# A minibinder against a DUF4304 domain-containing protein

The starting design is a 63-residue minibinder that meets its target, a DUF4304 domain-containing protein from Pseudomonadota, mainly through a long loop and the strand after it.

Target sequence: MNDVKKFLLQEGYLQINRTNNFYKLNHDFYMVVYLQRKSDGSLYFFNVGIHPRFLLNTTNDVIEEVDCALRTRIGTLSTVEAERKEELGKLISDLHQFSVHYSEYKSIFNTNNPCDLAHQHKILHTFSITQVNLCRLYVEYYDFLNNKDIALLFANYGLSIVPKLAVIPKKFFKEYVKLNTMLS

Starting binder: VTNHDVAIDPRTHRVYRPDDDSNDAYEVWSPTQTGDVVRYVVERVDAATGRTEIFEAEVEVPR

Predicted starting complex, target first:
């Protein structure tokens, strides 16, 4: 594992306490790498999360990969150091490209029309995220920009597509609409 | 014990990715605790197809 930790430190990541979570600030996103050991001990899963910085309340907020708004798995590494040299080389390259691509908000928040969310194929595939959860992030983004009109468009769209069993996201959309129509 | 291999921390309700090569995503809702058992409604997103499945899971809280 020392080879992987050395790479992450060289790339500017810091270890979160004594966990296998490693974080850095990557422009608009807080990035976290989580090396999840497979239960049979054969592999580490190389999990990557990004969290929009506008969702963090303070500059001292430190979150783990499981807490990130957008999460993906970009590969695996053998737990045997001698067997993973090529795998590590590929993951280093992939992580670098990932960080370059997901550095600015526009890489995720690239439309003001809720109907476009169903066609965000790259984002939906990369992060295995539903339109509902992506829509929630868009509400939060336009609210952060103080564009309540566009945020309301996304909140109303979210209500129209949310499954009936998805109580938590439904409540989020309902409360946003309630609070922001009463103020207008 | 569930029919699905999902890892949930019953104290924090955090969902860890599965112990396999998939990029499937899991989201948990409606935690309900009865004694030392927490019940969840779980949504899984199949990474290959984008289809979702909703099921129930139970997790014991360690003492």
């Amino acid at each position: 594992m020392n080879d992987v930790k050395k790479f992450l430190l060289q790339e500017g990541y810091l270890q979160i306490n004594r966990t296998n979570n490693f974080y850095k600030l990557n422009h608009d996103f807080y990035m976290v790498v989580y090396l999840q050991r497979k239960s049979d001990g054969s592999l580490y899963f190389f999990n990557v999360g990004i969290h929009p910085r506008f969702l963090l309340n303070t500059t001292n907020d430190v979150i783990e990969e499981v807490d990130c708004a957008l999460r993906t798995r970009i590969g695996t590494l053998s737990t045997v150091e001698a067997e993973r040299k090529e795998e590590l080389g590929k993951l280093i390259s992939d992580l670098h490209q990932f960080s370059v691509h997901y550095s600015e908000y526009k890489s995720i928040f690239n439309t003001n029309n809720p109907c476009d969310l169903a066609h965000q194929h790259k984002i939906l595939h990369t992060f295995s995220i539903t339109q509902v959860n992506l829509c929630r992030l868009y509400v939060e983004y336009y609210d952060f920009l103080n564009n309540k009109d566009i945020a309301l468009l996304f909140a109303n769209y979210g209500l129209s597509i949310v499954p009936k069993l998805a109580v938590i996201p439904k409540k989020f959309f309902k409360e946003y609409v309630k609070l922001n129509t009463m103020l207008s | 014990v569930t029919n699905h291999d999902v890892a949930i921390d019953p104290r924090t309700h955090r969902v860890y990715r599965p112990d396999d090569d998939s990029n499937d995503a899991y989201e948990v809702w409606s935690p309900t605790q009865t004694g030392d058992v927490v019940r969840y409604v779980v949504e899984r997103v199949d990474a290959a197809t984008g289809r979702t499945e909703i099921f129930e899971a139970e997790v014991e809280v360690p003492r």

In the binder's loop, Arg14 forms salt bridges with target Glu64 and Asp67, Tyr16 lies against target Val66, and Arg17 rests on target Arg71, Thr72 and Arg73. Binder Asp19 reaches target Lys38 and Ser39. Along the first strand, Ala25 sits on target Ser128, Glu27 hydrogen-bonds to target Asn133, and Trp29 covers target Leu165 and Ala166.

Nothing here is measured in a lab: structures and outcomes alike are computed predictions. Each variant is built on, and compared with, the best design so far.

## 1. R17W/D20E

R17W/D20E is predicted to be neutral for binding. Binder Trp17 lies on the same target residues as the arginine, removes a positive charge beside target Arg71 and hydrogen-bonds to target Glu65. Binder Glu20 keeps the backbone bond to target Arg73. The new side chains seem to do much the same job as the old, and neither is kept.

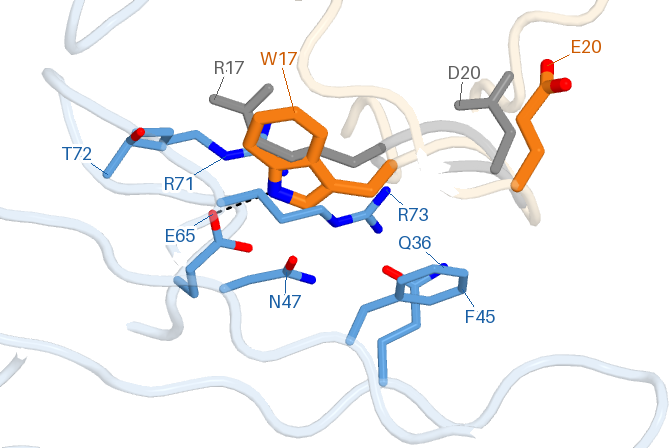
R17W/D20E near target Glu65, Arg71 and Arg73, with old side chains in gray, new ones in orange and target residues in blue. The close-ups each come from a single predicted structure, whose polar contacts are dashed; the text follows the consensus of the predictions, so the two can differ.

## 2. P18L/N23D/A25T

Relative to the starting design, P18L/N23D/A25T lowers predicted affinity. The variant has no reliable pose, so its contacts cannot be read. Binder Asn23 originally hydrogen-bonds to target Thr72 and the backbone of target Arg73. Aspartate lacks its amide donor, a possible cost, though any of the three changes could be responsible. All are dropped.

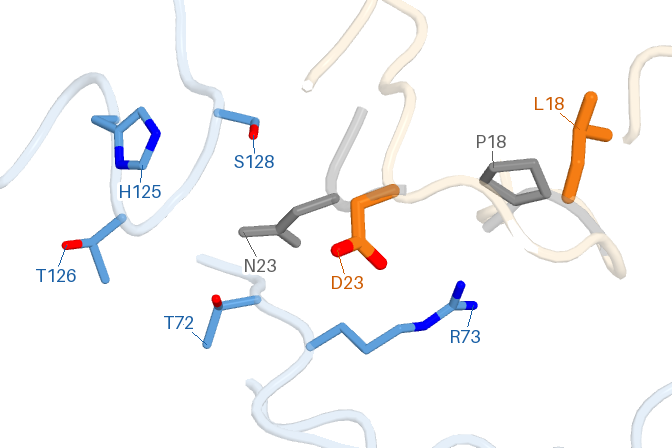
N23D and P18L with target Thr72, Arg73 and Ser128.

## 3. P18Q/S30A/A47G

P18Q/S30A/A47G in the binder is expected to raise affinity. Binder Gln18 makes the same backbone bond to target Arg73 as the proline, while Ala30 and Gly47 only graze the target. The contacts do not explain the gain, although replacing proline may let the loop settle more easily. This becomes the best design so far.

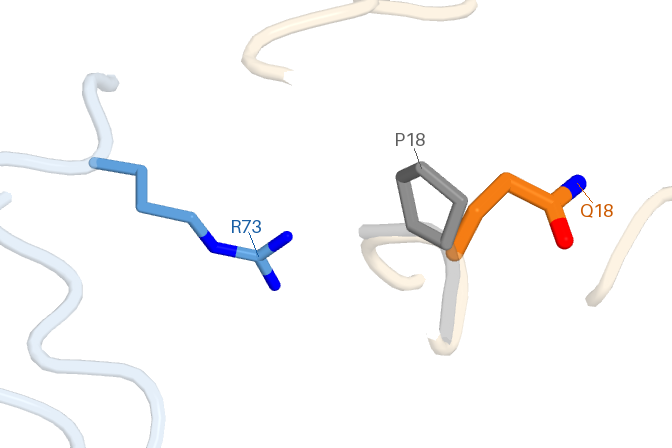
P18Q beside target Arg73.

## 4. N23R/A30I/A48S

With N23R/A30I/A48S, the binder ends up binding worse in the prediction. Binder Arg23 bonds to the backbone of target His125 and Thr126, but gives up the asparagine's bonds to target Thr72 and Arg73. Binder Ile30 and Ser48 lose the faint contacts of the alanines. A long, positive side chain may fit poorly so near target Arg73. The variant is set aside.

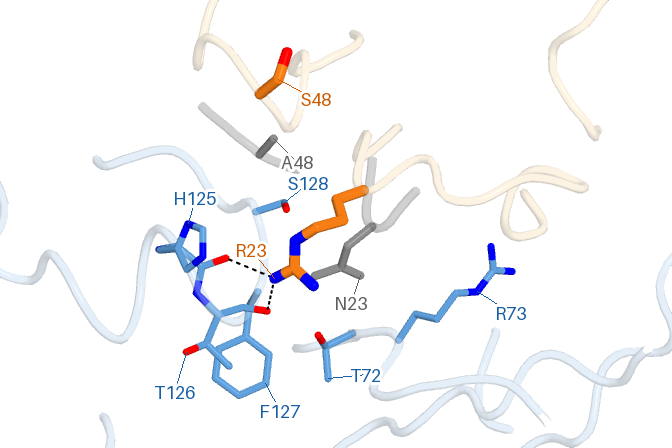
N23R and A48S with target Thr72, Arg73, His125 and Thr126.

## 5. A25T/P31A

A25T/P31A is predicted to be favorable for binding. Binder Thr25 still rests on target Ser128 and now hydrogen-bonds to its backbone, which alanine's methyl group cannot do. Binder Ala31 just brushes target Ile168. In the loop, Arg17 gains a salt bridge with target Glu65, while Arg14 loses its bridge to target Glu64.

Threonine suits a strand and its hydroxyl plausibly helps, which suggests that the loss in variant 2 came from the accompanying changes. Both Thr25 and Ala31 are carried forward.

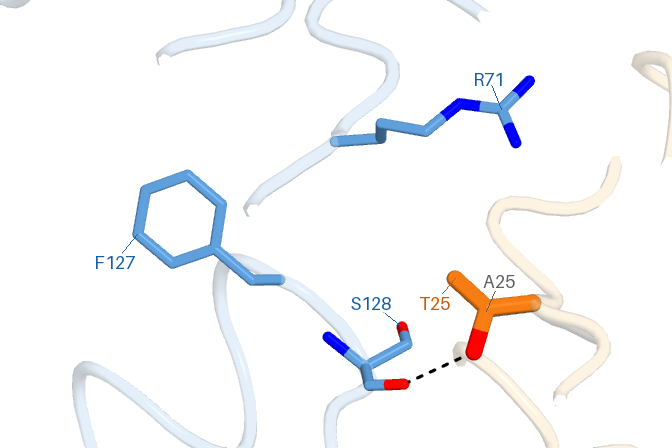
A25T with target Phe127 and Ser128.

## 6. D19W/D20Y

Against the best design so far, D19W/D20Y lowers predicted affinity. Binder Trp19 loses the aspartate's hold on target Lys38 and Ser39. Binder Tyr20 gives up a salt bridge and backbone bond with target Arg73, bonding to target Gln36 instead. The pose shifts, and binder Asp21 takes over at target Lys38 and Ser39. This basic, polar patch probably suits small acids better than aromatic rings, and both aspartates stay.

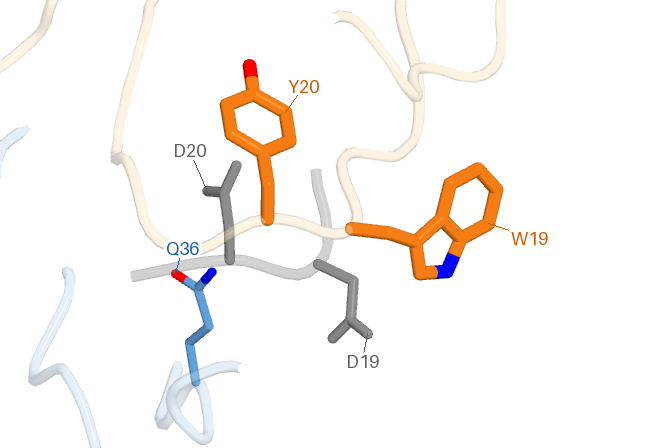
D19W/D20Y near target Gln36, with the old binder laid onto the new pose.

## 7. D19Y/V28M/T52I

D19Y/V28M/T52I is expected to lower affinity for the target. Binder Tyr19, like the tryptophan before it, finds no lasting contact, and the hydrogen bonds to target Ser39 disappear. Binder Met28 and Ile52 remain at the fringe of the interface. Losing Asp19 is the likeliest cause, since both aromatic variants share it. Nothing is kept.

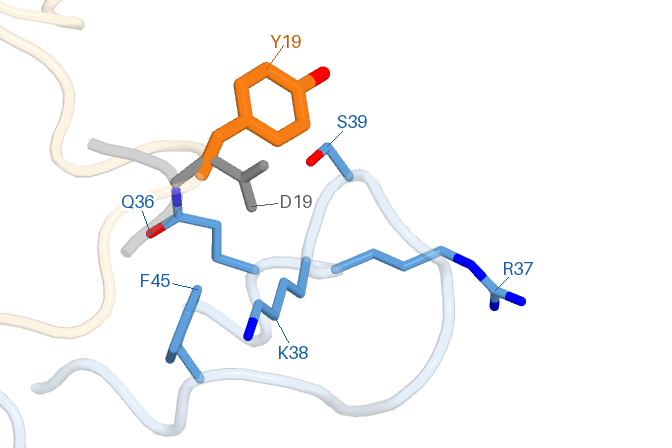
D19Y with target Lys38 and Ser39.

## 8. D9T/A30S/G47A

As for D9T/A30S/G47A, the binder ends up with better predicted binding. Binder Thr9 lies against target Val66, where the aspartate had no stable contact, and binder Thr12 gains a hydrogen bond to target Asp67. Removing a negative charge near this acidic stretch may help the loop approach.

The other two changes restore starting residues: Ser30 touches target Val167 as the alanine did, and Ala47 sits clear of the target. All three go forward, leaving only Gln18 from variant 3.

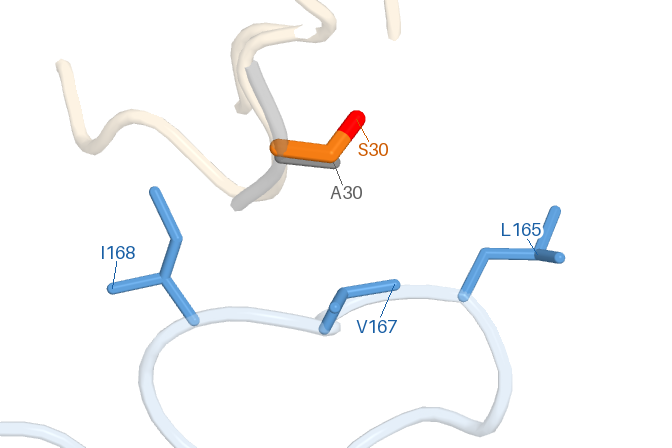
A30S with target Leu165, Val167 and Ile168.

## 9. R17Y/Q18L

R17Y/Q18L is predicted to be strongly unfavorable for binding. Binder Tyr17 lies across target Arg71, Thr72 and Arg73 but cannot replace the salt bridge to target Glu65. Binder Leu18 loses the backbone bond to target Gln36, and Asp21 loses its bridge to target Lys38.

Tryptophan at 17 was tolerated in an earlier background, where it still bonded to target Glu65, so a ring alone may not be the problem. Leu18 is also suspect, having appeared in variant 2. Neither change is retained.

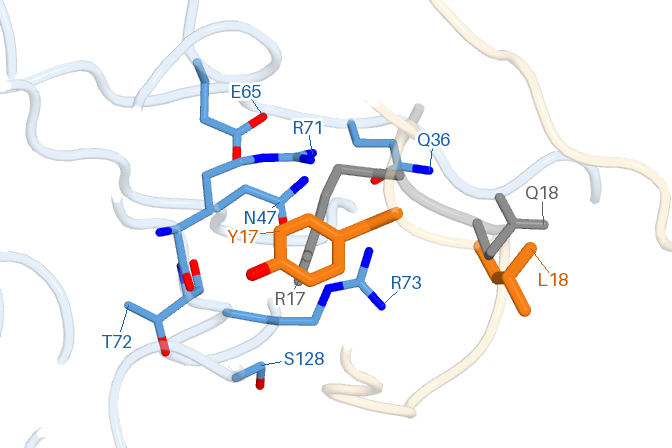
R17Y/Q18L with target Gln36, Glu65, Arg71 and Arg73.

## 10. H13D/V15M

Compared with the best design so far, H13D/V15M reduces modelled affinity. Binder Asp13 forms a new salt bridge with target Arg136, but Met15 loses the valine's backbone bond to target Arg71. The binder repositions, and its Thr9 and Thr12 let go of target Val66 and Asp67. The new charge pair apparently does not make up for the displaced loop, and the variant is dropped.

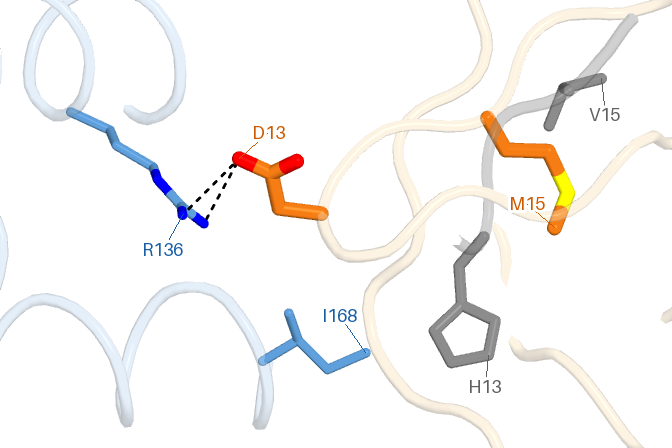
H13D/V15M with target Arg136 and Ile168, the old binder laid onto the new pose.

## 11. Y16M/T25N

Y16M/T25N in the binder is expected to weaken binding. Binder Met16 loses the tyrosine's contact with target Val66. Binder Asn25 trades threonine's packing on target Ser128 and Ile129 for hydrogen bonds to target Arg71 and the backbone of target Phe127. The pose moves, and binder Thr12 and Arg14 lose contact with target Asp67. Close packing at one or both positions seems worth more than the new bonds, so Tyr16 and Thr25 stay.

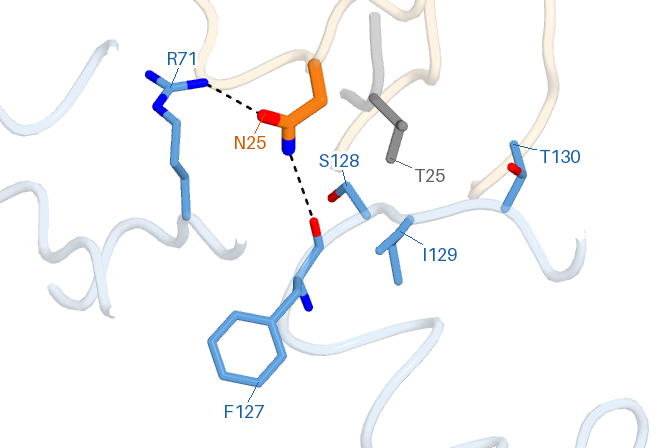
T25N with target Arg71, Phe127, Ser128 and Ile129.

## 12. R14M/Q18D/S30F

With R14M/Q18D/S30F, the binder ends up binding far worse in the prediction. Binder Arg14 had hydrogen-bonded to the backbone of target Val66 and Cys68, which methionine's side chain cannot do. Neither Met14 nor Asp18 holds any lasting contact, and binder Thr9, Thr12 and Val15 lose theirs too. Binder Phe30 touches target Val167 just as serine did. The damage appears to lie in the loop, with Arg14 a likely anchor. The changes are discarded.

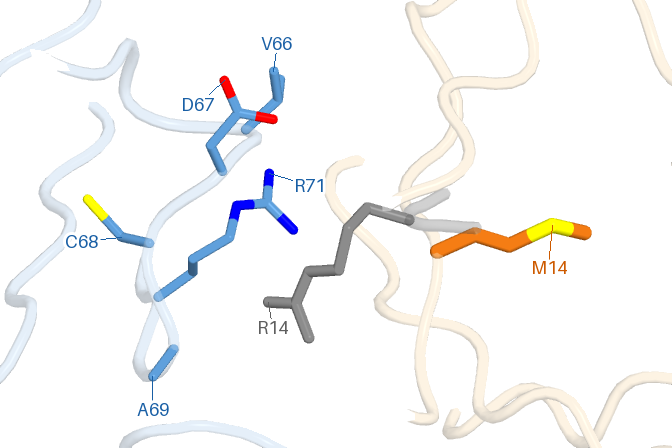
R14M with target Val66, Asp67 and Cys68.

## 13. D21N/V28T

D21N/V28T is predicted to be highly unfavorable for binding. No dependable pose emerges. Asparagine removes the charge behind binder Asp21's salt bridge with target Lys38, whereas binder Val28 only skims target Ile168 and Pro169. The lost charge is the more obvious explanation, but an effect of Thr28 on the strand cannot be excluded. Neither is kept.

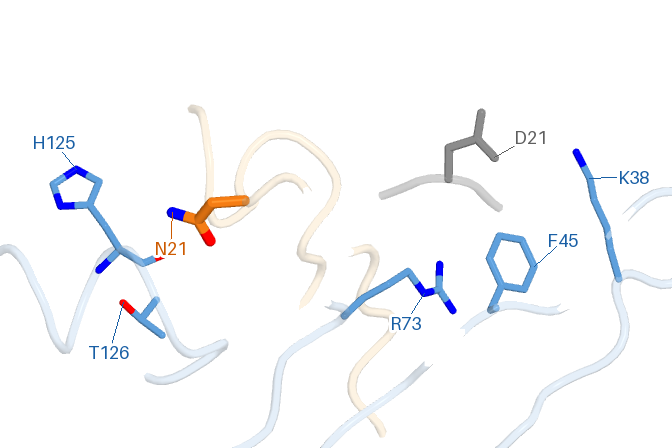
D21N near target Lys38 and Arg73, with the variant laid onto the earlier design's pose.

## 14. V28I/W29L

Taking the best design so far as the baseline, V28I/W29L lowers computed affinity. Binder Leu29 preserves the backbone pairing with target Val167 and Ile168 and still touches target Ala166, but no longer reaches target Pro163 or Leu165. Binder Ile28 stays peripheral. This nonpolar patch probably needs the breadth of tryptophan's ring, and the variant is set aside.

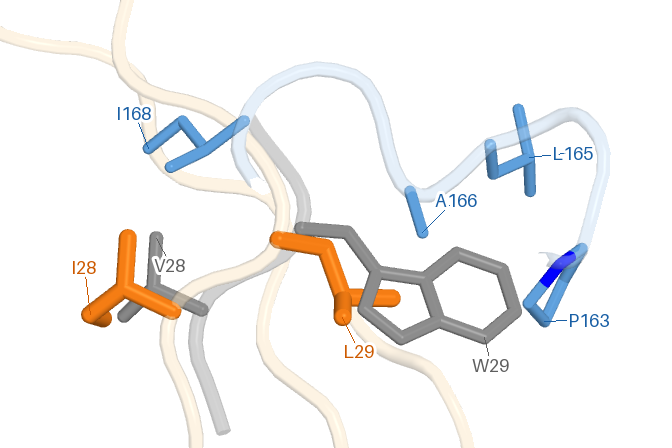
W29L and V28I with target Pro163, Leu165, Ala166 and Ile168.

## 15. V15I/D24N/E27D

V15I/D24N/E27D is expected to lower affinity sharply. Binder Asp27, one carbon shorter than glutamate, still bonds to target Asn133 but loses the side-chain and backbone bonds to target Thr130. Binder Ile15 loses the backbone bond to target Arg71, as Met15 did, and Asn24 makes only a glancing contact. Both the shorter reach at 27 and the extra bulk at 15 could contribute. None of the three is retained.

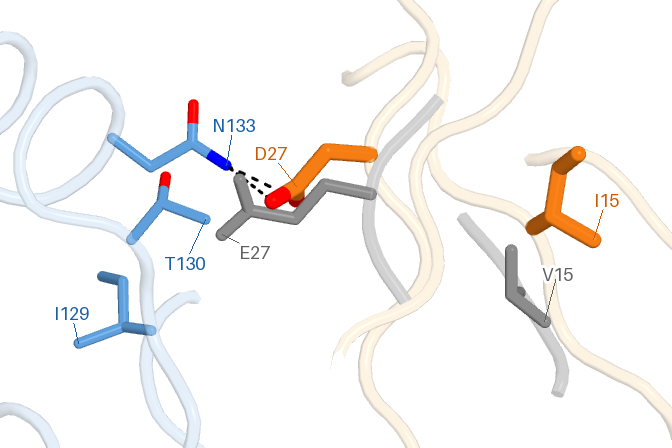
E27D and V15I with target Ile129, Thr130 and Asn133.

## 16. T12R/S30Y

As for T12R/S30Y, the binder ends up with much weaker predicted binding. Binder Arg12 loses the threonine's hydrogen bond to target Asp67 and forms no salt bridge in its place. Binder Tyr30 gains nothing beyond the existing contact with target Val167. The pose shifts, loosening binder Thr9 and Arg14 from target Val66 and Asp67. Either position may lack room for a large side chain, and both changes are dropped.

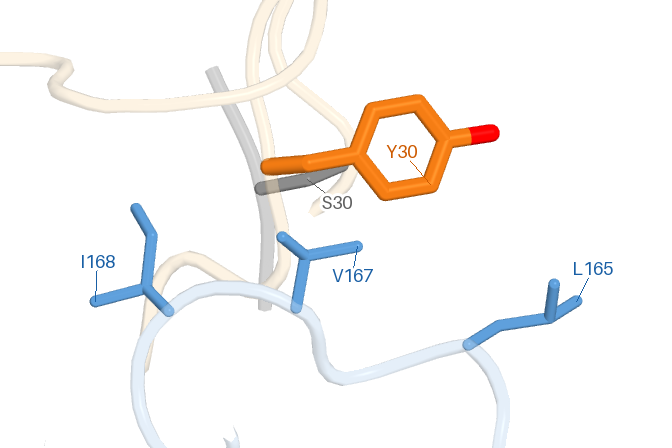
S30Y with target Leu165, Val167 and Ile168.

## 17. H4R/E43V

H4R/E43V is predicted to be favorable for binding. Binder position 4 has no stable target contact before or after, and Val43 grazes target Thr130 as the glutamate did. Elsewhere, binder Ile54 comes to rest on target Leu165 and Arg17 on target Gln36, while a few loop contacts lapse. The changed residues' own contacts do not explain the gain; valine's preference for strands might steady the binder's sheet. Both are kept.

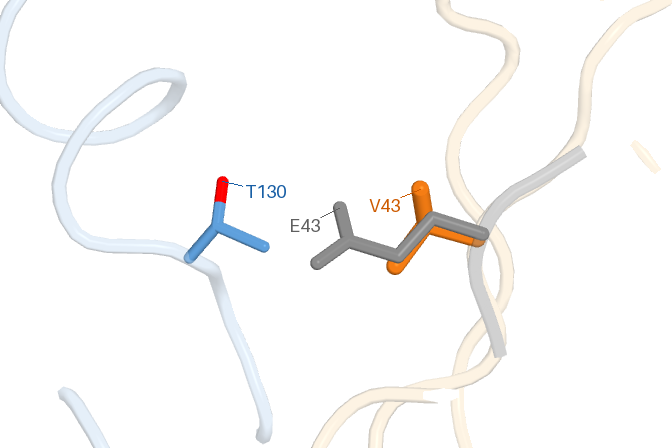
E43V beside target Thr130.

## The best design

Variant 17 is the best overall, with a confidently modelled interface and far better predicted binding than the start. It carries H4R/D9T/P18Q/A25T/P31A/E43V.

Final binder: VTNRDVAITPRTHRVYRQDDDSNDTYEVWSATQTGDVVRYVVVRVDAATGRTEIFEAEVEVPR

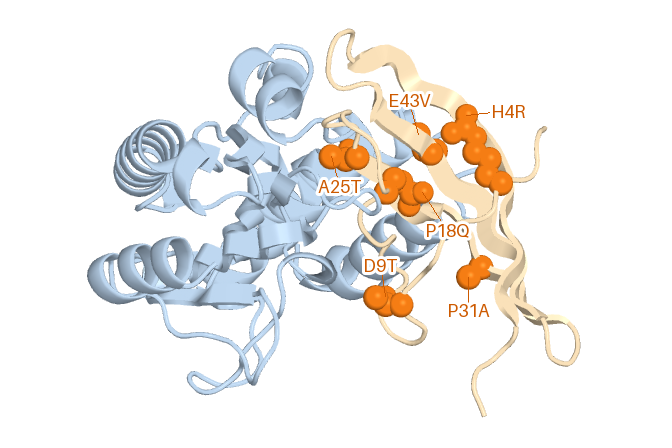
The final complex, with the target in pale blue, the binder in pale orange and side chains that differ from the start as orange spheres.

## What this target wants

Every variant combines changes, so preferences at single positions are inferences.

Around target Glu65, Val66 and Asp67, the predictions favor small, uncharged threonines at binder positions 9 and 12, an arginine at 14 to bond to the target backbone, and a tyrosine at 16 for packing. Valine at 15 preserves the backbone bond to target Arg71. Position 17 appears to need a large side chain that can bond to target Glu65, as arginine does, with glutamine favored beside it at 18.

Facing target Lys38, Ser39 and Arg73, the predictions favor small polar residues: aspartates at binder positions 19 and 21, an acid at 20 and asparagine at 23. Along the strand, they favor Thr25 against target Ser128, the full reach of Glu27 to target Thr130, and the broad ring of Trp29 over target Pro163, Leu165 and Ala166.

The predictions argue against aromatics at binder position 19, leucine at 18, larger residues at 15 and 30, neutralizing Asp21, and shrinking Glu27 or Trp29. They also caution against new salt bridges or hydrogen bonds that come at the cost of the loop's hold on target Val66 and Asp67.